The target is the heme acquisition protein HasAp.

Target sequence: MSLSITYSATYSNWSISDYLADWTGYFGDADHRVGEVEDGVNTGGFYPGSLSGTQYALTSPNSDAGFIAQGDLAYTLFNSPAHTLYGELDSVSLGADLVSTGSGFDFAPSGWEVSFSGLDLSTDVNDLTTSDRGIVHDVIYGLMSGDATALEGVLNDLLDAYGVSTDDTFDAVAAALAAGPLSTGSAELIGVPELAEDLALAA

Starting binder sequence: MKNLEDMNKEELIKYLKMAAKAMAIALGNEKIYEEVLEEEEFLKENLSKEELIDYILRQLVRYTAIMTDEQYKEFVEFLKEEEQ

Computed backbone of the complex, before any changes:
Amino acid sequence: MSLSITYSATYSNWSISDYLADWTGYFGDADHRVGEVEDGVNTGGFYPGSLSGTQYALTSPNSDAGFIAQGDLAYTLFNSPAHTLYGELDSVSLGADLVSTGSGFDFAPSGWEVSFSGLDLSTDVNDLTTSDRGIVHDVIYGLMSGDATALEGVLNDLLDAYGVSTDDTFDAVAAALAAGPLSTGSAELIGVPELAEDLALAA
Amino acid sequence: MKNLEDMNKEELIKYLKMAAKAMAIALGNEKIYEEVLEEEEFLKENLSKEELIDYILRQLVRYTAIMTDEQYKEFVEFLKEEEQ
């Protein structure tokens, strides 16, 4: 799967790292929680199930910040290893004003900010221990706890092939993704005429 | 883990209390536990069994998921004491 990043034009000149720090600060952590969720706020959960689904979403207890994780996700709750999100994580969308649509979770108009798709992460719960919760857990839990390190690590691993990182702006990263991986650089492929003839013949 | 769908509403009260405790621990505010318990009869009388289970699970998922490791350990210790 190919990494895809979509974003509001508001963030065009922000680095991905600055955006993630801002959003996780807005979502909050254990030291920056206000307490009660106001009436009428959509708090999220799984869709379509209760402990599993194609979506897992959560609204901050501190603000209207929210995320939607998509894939094939599940939560151990009390099963071993307890307190663990796992499964397949395909995308994470970040923003504010979570709503239910009857076919899942989304953001209210103008609430969506950024989506990271094609993450292609997988954690099999049977491979986990209490000291190793796996990458799917680390990404999602990090977002909820003010720590984007796991998500940034995943993004940087994927972006290495494109010569950019989360320290680059959304615009720069989008341009690099559109240009394609450096290891398949068009200069090398274009500079091999015999290969080009072979590809045309095989087509 | 027991299948909540096989329980009646009275049996589900234990899990509602677990959810309320998770909320209190995650948010650092024991008053929340008391407030949810005050809503117990309202939730029982005004929600179907399916809606009550959904409420319980959504609260448990939400508030256990946002706990620090230290808060989670406190919650697990609470559960062990209650499930003797």

All structures and outcomes here are computed, not measured, with each mutation judged from the predicted interface.

The first variant changes binder Arg58 to His, Arg62 to Met and Ala65 to Tyr, all in helix 3. It comes out about level in the prediction with the starting design, which remains the template, the best design so far. His58, like the arginine, only grazes the target. Met62 still rests against target Thr43 and Leu58 but loses the hydrogen bonds to the backbone of Thr43 and Thr59. Where Ala65 touched only target Met144, the tyrosine also reaches residues including Tyr75, His83 and Tyr141, and hydrogen-bonds to His137. A large ring evidently fits here, though gains and losses may cancel.

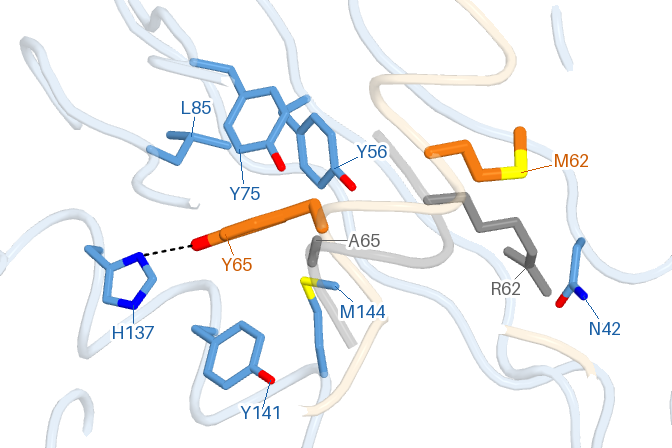
Ala65 to Tyr and Arg62 to Met, with old side chains gray, new ones orange, and target residues including Tyr75, His137 and Met144 blue. Throughout, dashed lines are the polar contacts of just the one model drawn; a bond that most other predictions lack is treated as absent in the text.

Changing Tyr72 to His, in binder helix 4, puts the variant behind the template. Tyrosine lay against target Ala82 and His83, while histidine keeps only His83, and the binder loses contacts elsewhere with target Leu77 and Phe78. The more polar imidazole may be a poorer match for this largely hydrophobic loop.

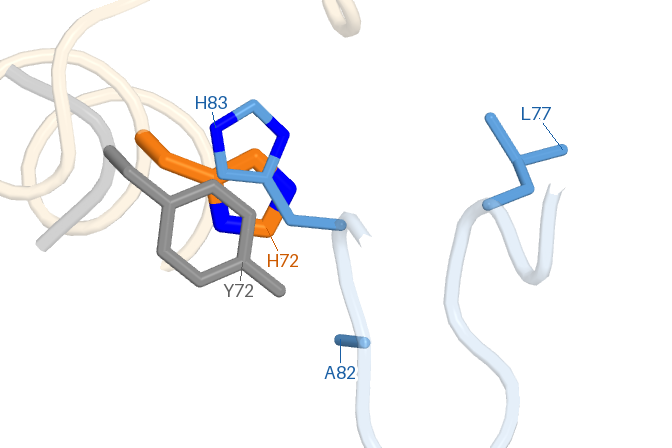
Tyr72 to His beside target Leu77, Ala82 and His83.

With Met67 to Glu, in the binder loop after helix 3, the prediction falls far behind. Met67 made a backbone hydrogen bond to target Tyr141, whereas the variant cannot be placed reliably on the target. Glutamate has the same backbone, so the side chain is the likely cause, perhaps because it brings negative charge near target Asp29 and Asp31.

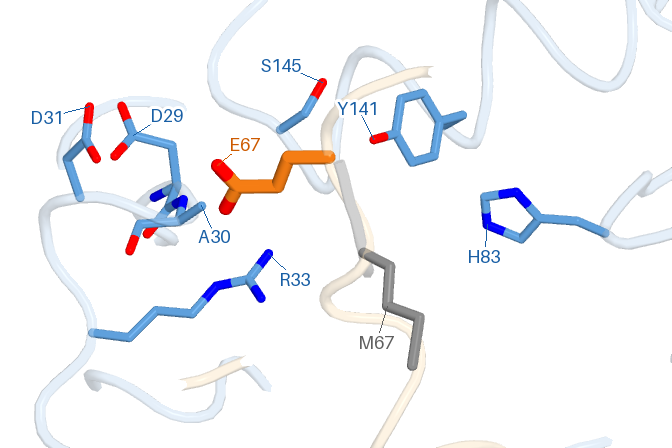
Met67 to Glu, overlaid on the template's pose, near target Asp29, Asp31, Arg33 and Tyr141.

Combining Met1 to Gly, Leu27 to Ile and Glu35 to Leu leaves the binder about even with the template. Glycine gives up methionine's contacts with target Leu77 and Phe78. In helix 1, Ile27 only brushes target Arg33, Gly35 and Pro61, where leucine sat snugly, and binder position 35 has no consistent contact either way. The lost packing seems dispensable, although new contacts from helix 3 to target Leu51 and Asn42 could compensate.

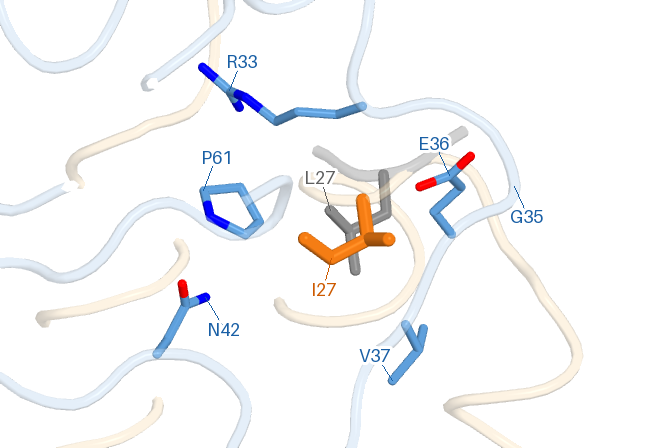
Leu27 to Ile near target Arg33, Gly35 and Pro61.

The next variant carries Ala65 to Gln, Met67 to Asp and Tyr72 to Leu, and lands far behind. The original binder residues met target Met144, Tyr141 and the Ala82–His83 pair, respectively, and now no dependable pose emerges. Aspartate at 67 echoes the earlier glutamate, making it a suspect, but the three effects cannot be separated.

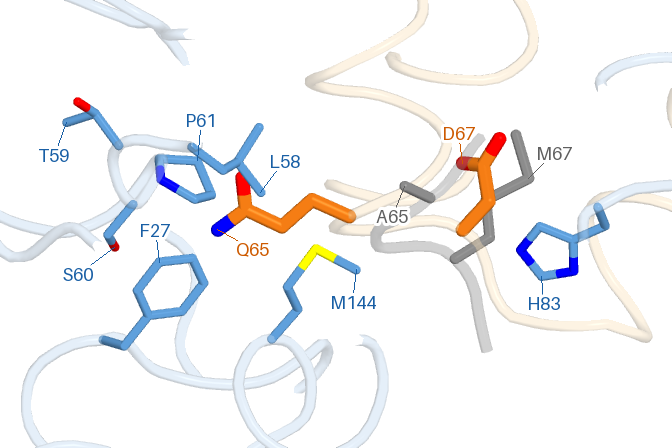
Ala65 to Gln and Met67 to Asp, overlaid on the template's pose, near target Leu58, His83 and Met144.

Glu35 to Ala, in binder helix 2, makes little difference to the prediction. Neither side chain holds a lasting contact with the target. Together with the earlier leucine, this suggests that the interface does not depend on a charge here.

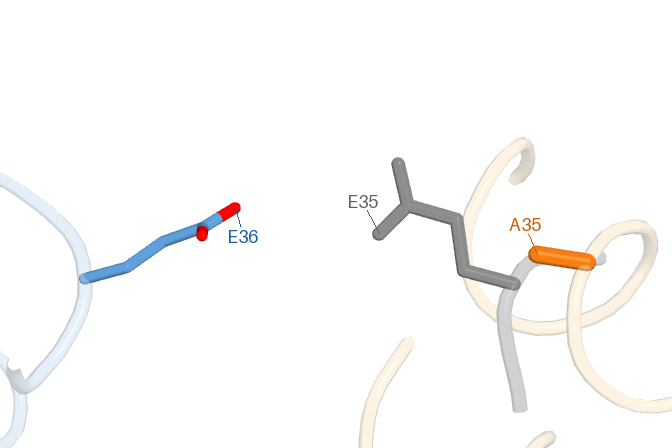
Glu35 to Ala with target Glu36.

Mutating Asp54 to Leu in binder helix 3 leaves the variant behind. Both residues merely skim target Ser50. Elsewhere, the binder gains hydrogen bonds to the backbone of target Asn42 and Leu77 and loses some packing on Gly35 and Phe78. These mixed changes do not clearly explain the setback.

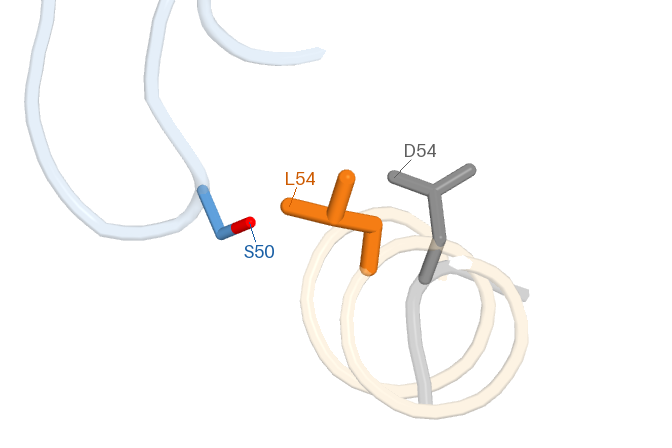
Asp54 to Leu beside target Ser50.

At the binder's N-terminus, Met1 to Asn comes out roughly level. Like glycine before it, asparagine lets go of target Leu77 and Phe78. Chain ends are often mobile, which may be why this hydrophobic contact seems to count for little.

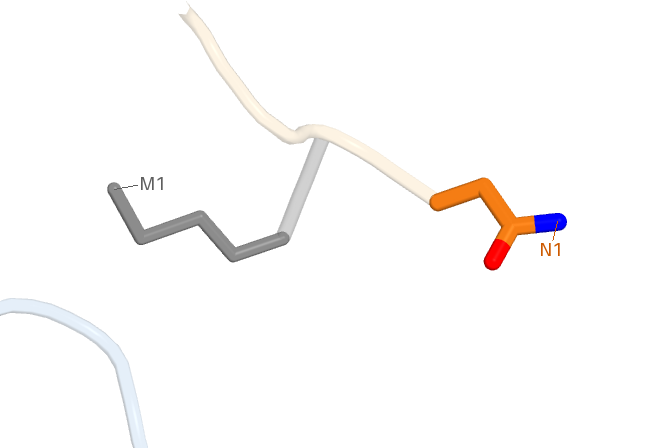
Met1 to Asn, with the old binder overlaid on the new pose and no target residue close enough to draw.

Together, Val61 to Phe, Met67 to Trp and Leu79 to Ile put the binder far behind the template. Val61 nestled among target Phe46, Tyr56 and Tyr75, Met67 bonded through its backbone to target Tyr141, and Leu79 touched target Phe78. The variant has no trustworthy placement. Either new aromatic ring could crowd the interface, but neither is tested alone.

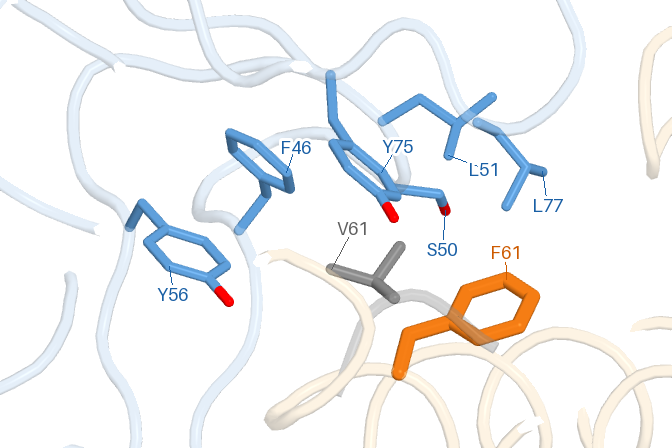
Val61 to Phe, overlaid on the template's pose, among target Phe46, Tyr56 and Tyr75.

A variant with Leu27 to Glu, Arg62 to Met and Ala65 to Asp comes out far behind, and its position on the target is uncertain. Binder Met62 appeared earlier without a net penalty, so suspicion falls on the new carboxylates. One replaces a leucine that lay against target Arg33, Gly35 and Pro61, the other an alanine against target Met144. Burying charge beside that methionine could be costly, though this remains an inference.

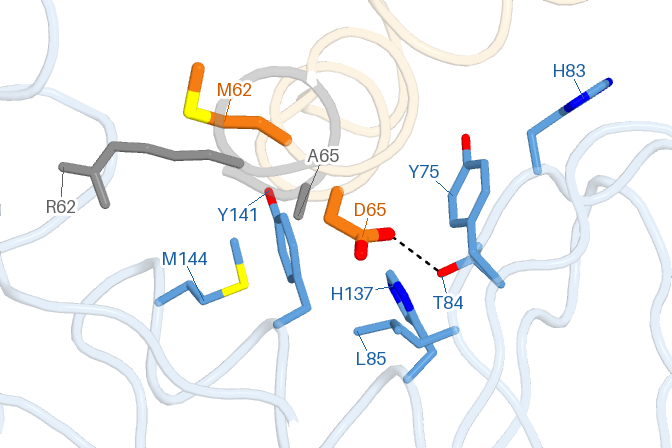
Ala65 to Asp and Arg62 to Met with target Tyr75, His83, Tyr141 and Met144.

Tyr63 to Pro sends the prediction far behind. The binder's tyrosine had no stable target contact, yet the variant cannot be docked with confidence. Proline lacks the amide hydrogen that a helix needs, so it probably distorts helix 3, which presents the neighboring Val61, Arg62 and Thr64 to the target.

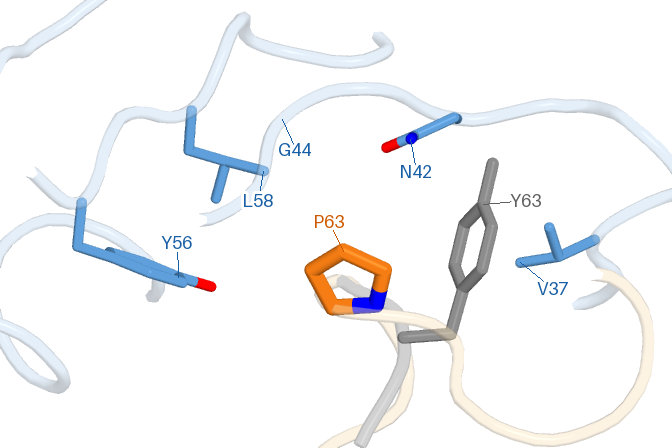
Tyr63 to Pro near target Val37, Asn42, Tyr56 and Leu58.

With Tyr72 to Val, the variant comes out far ahead and becomes the template. Valine keeps the contact with target His83 and drops Ala82, just as histidine did, so those contacts alone cannot explain the difference. Here the binder also shifts its pose. Its Arg58 now hydrogen-bonds to the backbone of target Pro48 and Gly49 and leans on Ser50, while binder Leu27, Arg62 and Ala65 release target Gly35, Leu58 and Met144, respectively. A compact, nonpolar side chain may let the binder settle more favorably.

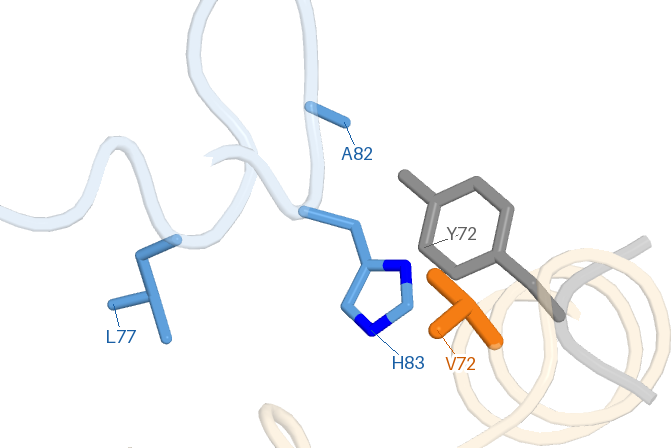
Tyr72 to Val beside target Leu77, Ala82 and His83.

On this template, the next variant makes Ala22 to Gly, Ile66 to Pro and Val72 to Phe. It moves ahead, and all three mutations are carried forward. Binder position 22, in helix 1, stays out of steady contact. Pro66 retains isoleucine's contact with target Leu58 and adds packing and a backbone hydrogen bond to target Arg33, perhaps by stiffening the binder loop. Phe72 extends beyond target His83 to Phe78 and Ala82, offering that loop a ring without tyrosine's hydroxyl. Binder Leu79 also regains target Phe78. No single mutation can be given the credit.

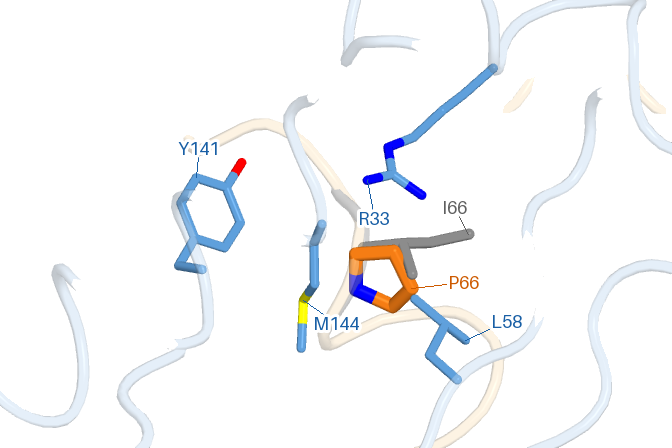
Ile66 to Pro with target Arg33, Leu58, Tyr141 and Met144.

Leu79 to Ile, in binder helix 4, finishes about even with the new template and is not kept. Isoleucine loses the contact with target Phe78, which may matter little because binder Phe72 and Phe75 also cover that ring.

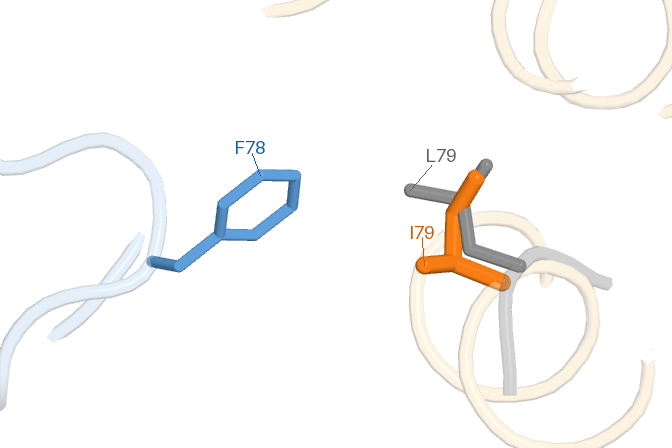
Leu79 to Ile beside target Phe78.

Changing Asn29 to Tyr, in the loop after binder helix 1, puts the variant neither ahead nor behind, so the template stands. Asparagine scarcely reached target Val37, whereas tyrosine lies against target Val34 and Gly35, and binder Tyr63 also meets Val34. Extra contact with this target loop brings no evident predicted benefit.

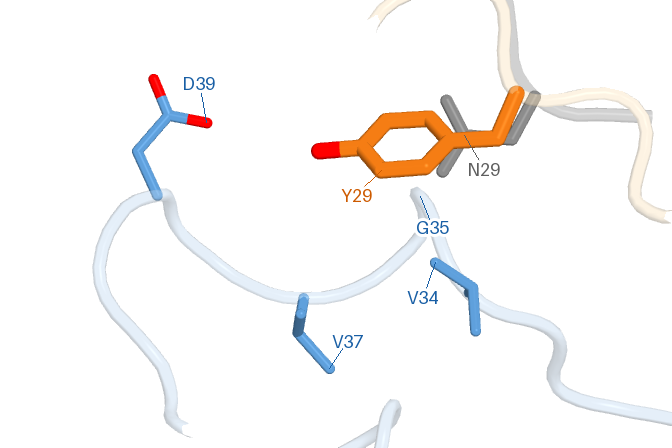
Asn29 to Tyr near target Val34, Gly35, Val37 and Asp39.

The combination of Gly28 to His, Thr64 to Gln and Ala65 to Thr falls far behind, with no reliable pose. In the template, binder Gly28 just grazes target Val34, while binder Thr64 and Ala65 both hydrogen-bond to target Tyr75 and His83, mostly through the backbone. A longer side chain at 64 or a branched one at 65 could disturb this close fit, and replacing the glycine could strain its loop.

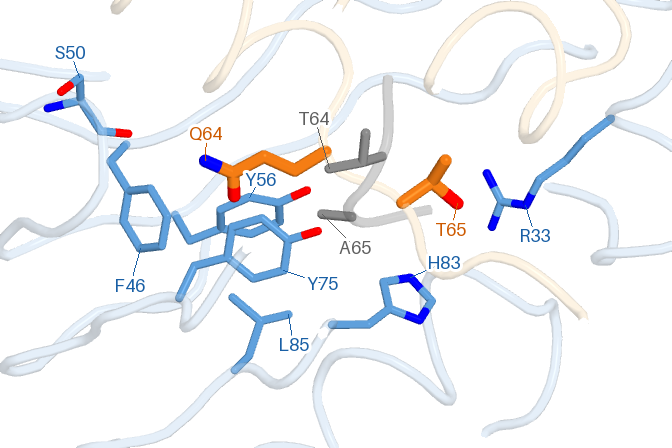
Thr64 to Gln and Ala65 to Thr, overlaid on the template's pose, near target Tyr56, Tyr75 and His83.

The best design overall carries Ala22 to Gly, Ile66 to Pro and Tyr72 to Phe, the last reached by way of valine. It comes out far ahead of the starting design, with a confidently predicted interface.

Final binder sequence: MKNLEDMNKEELIKYLKMAAKGMAIALGNEKIYEEVLEEEEFLKENLSKEELIDYILRQLVRYTAPMTDEQFKEFVEFLKEEEQ

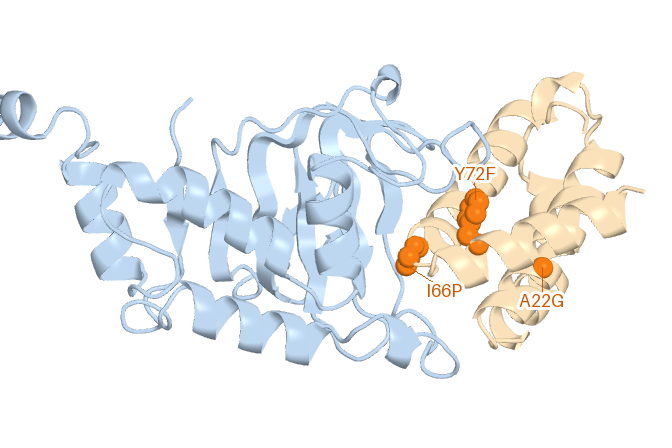
The whole final complex, with the target pale blue, the binder pale orange, and side chains that differ from the start as orange spheres.

Against HasAp, the predictions favor an interface carried by binder helix 3, the following loop and helix 4. Binder Arg58 donates hydrogen bonds to the target backbone at Phe46, Pro48 and Gly49, while the compact, hydrophobic Val61 fits against target Phe46, Leu51 and Tyr75. Thr64 and Ala65 hold the binder close to target Tyr75 and His83. In the binder loop, Pro66 meets target Arg33 and Leu58, and Met67 makes backbone hydrogen bonds to target His83 and Tyr141. Helix 4 supplies the acidic Asp69 for a salt bridge with target Arg133, and a hydrophobic face for target Phe78. At binder position 72, the favored designs have nonpolar valine or phenylalanine.

The predictions argue against proline at binder position 63, negative charge at 67, histidine at 72 and leucine at 54. Bulky aromatics at 61 and 67, glutamine at 64, and glutamine, aspartate or threonine at 65 are also suspect, though seen only alongside other mutations. Binder positions 1, 29, 35 and 79 appear more forgiving, and added contacts alone do not ensure better predicted binding.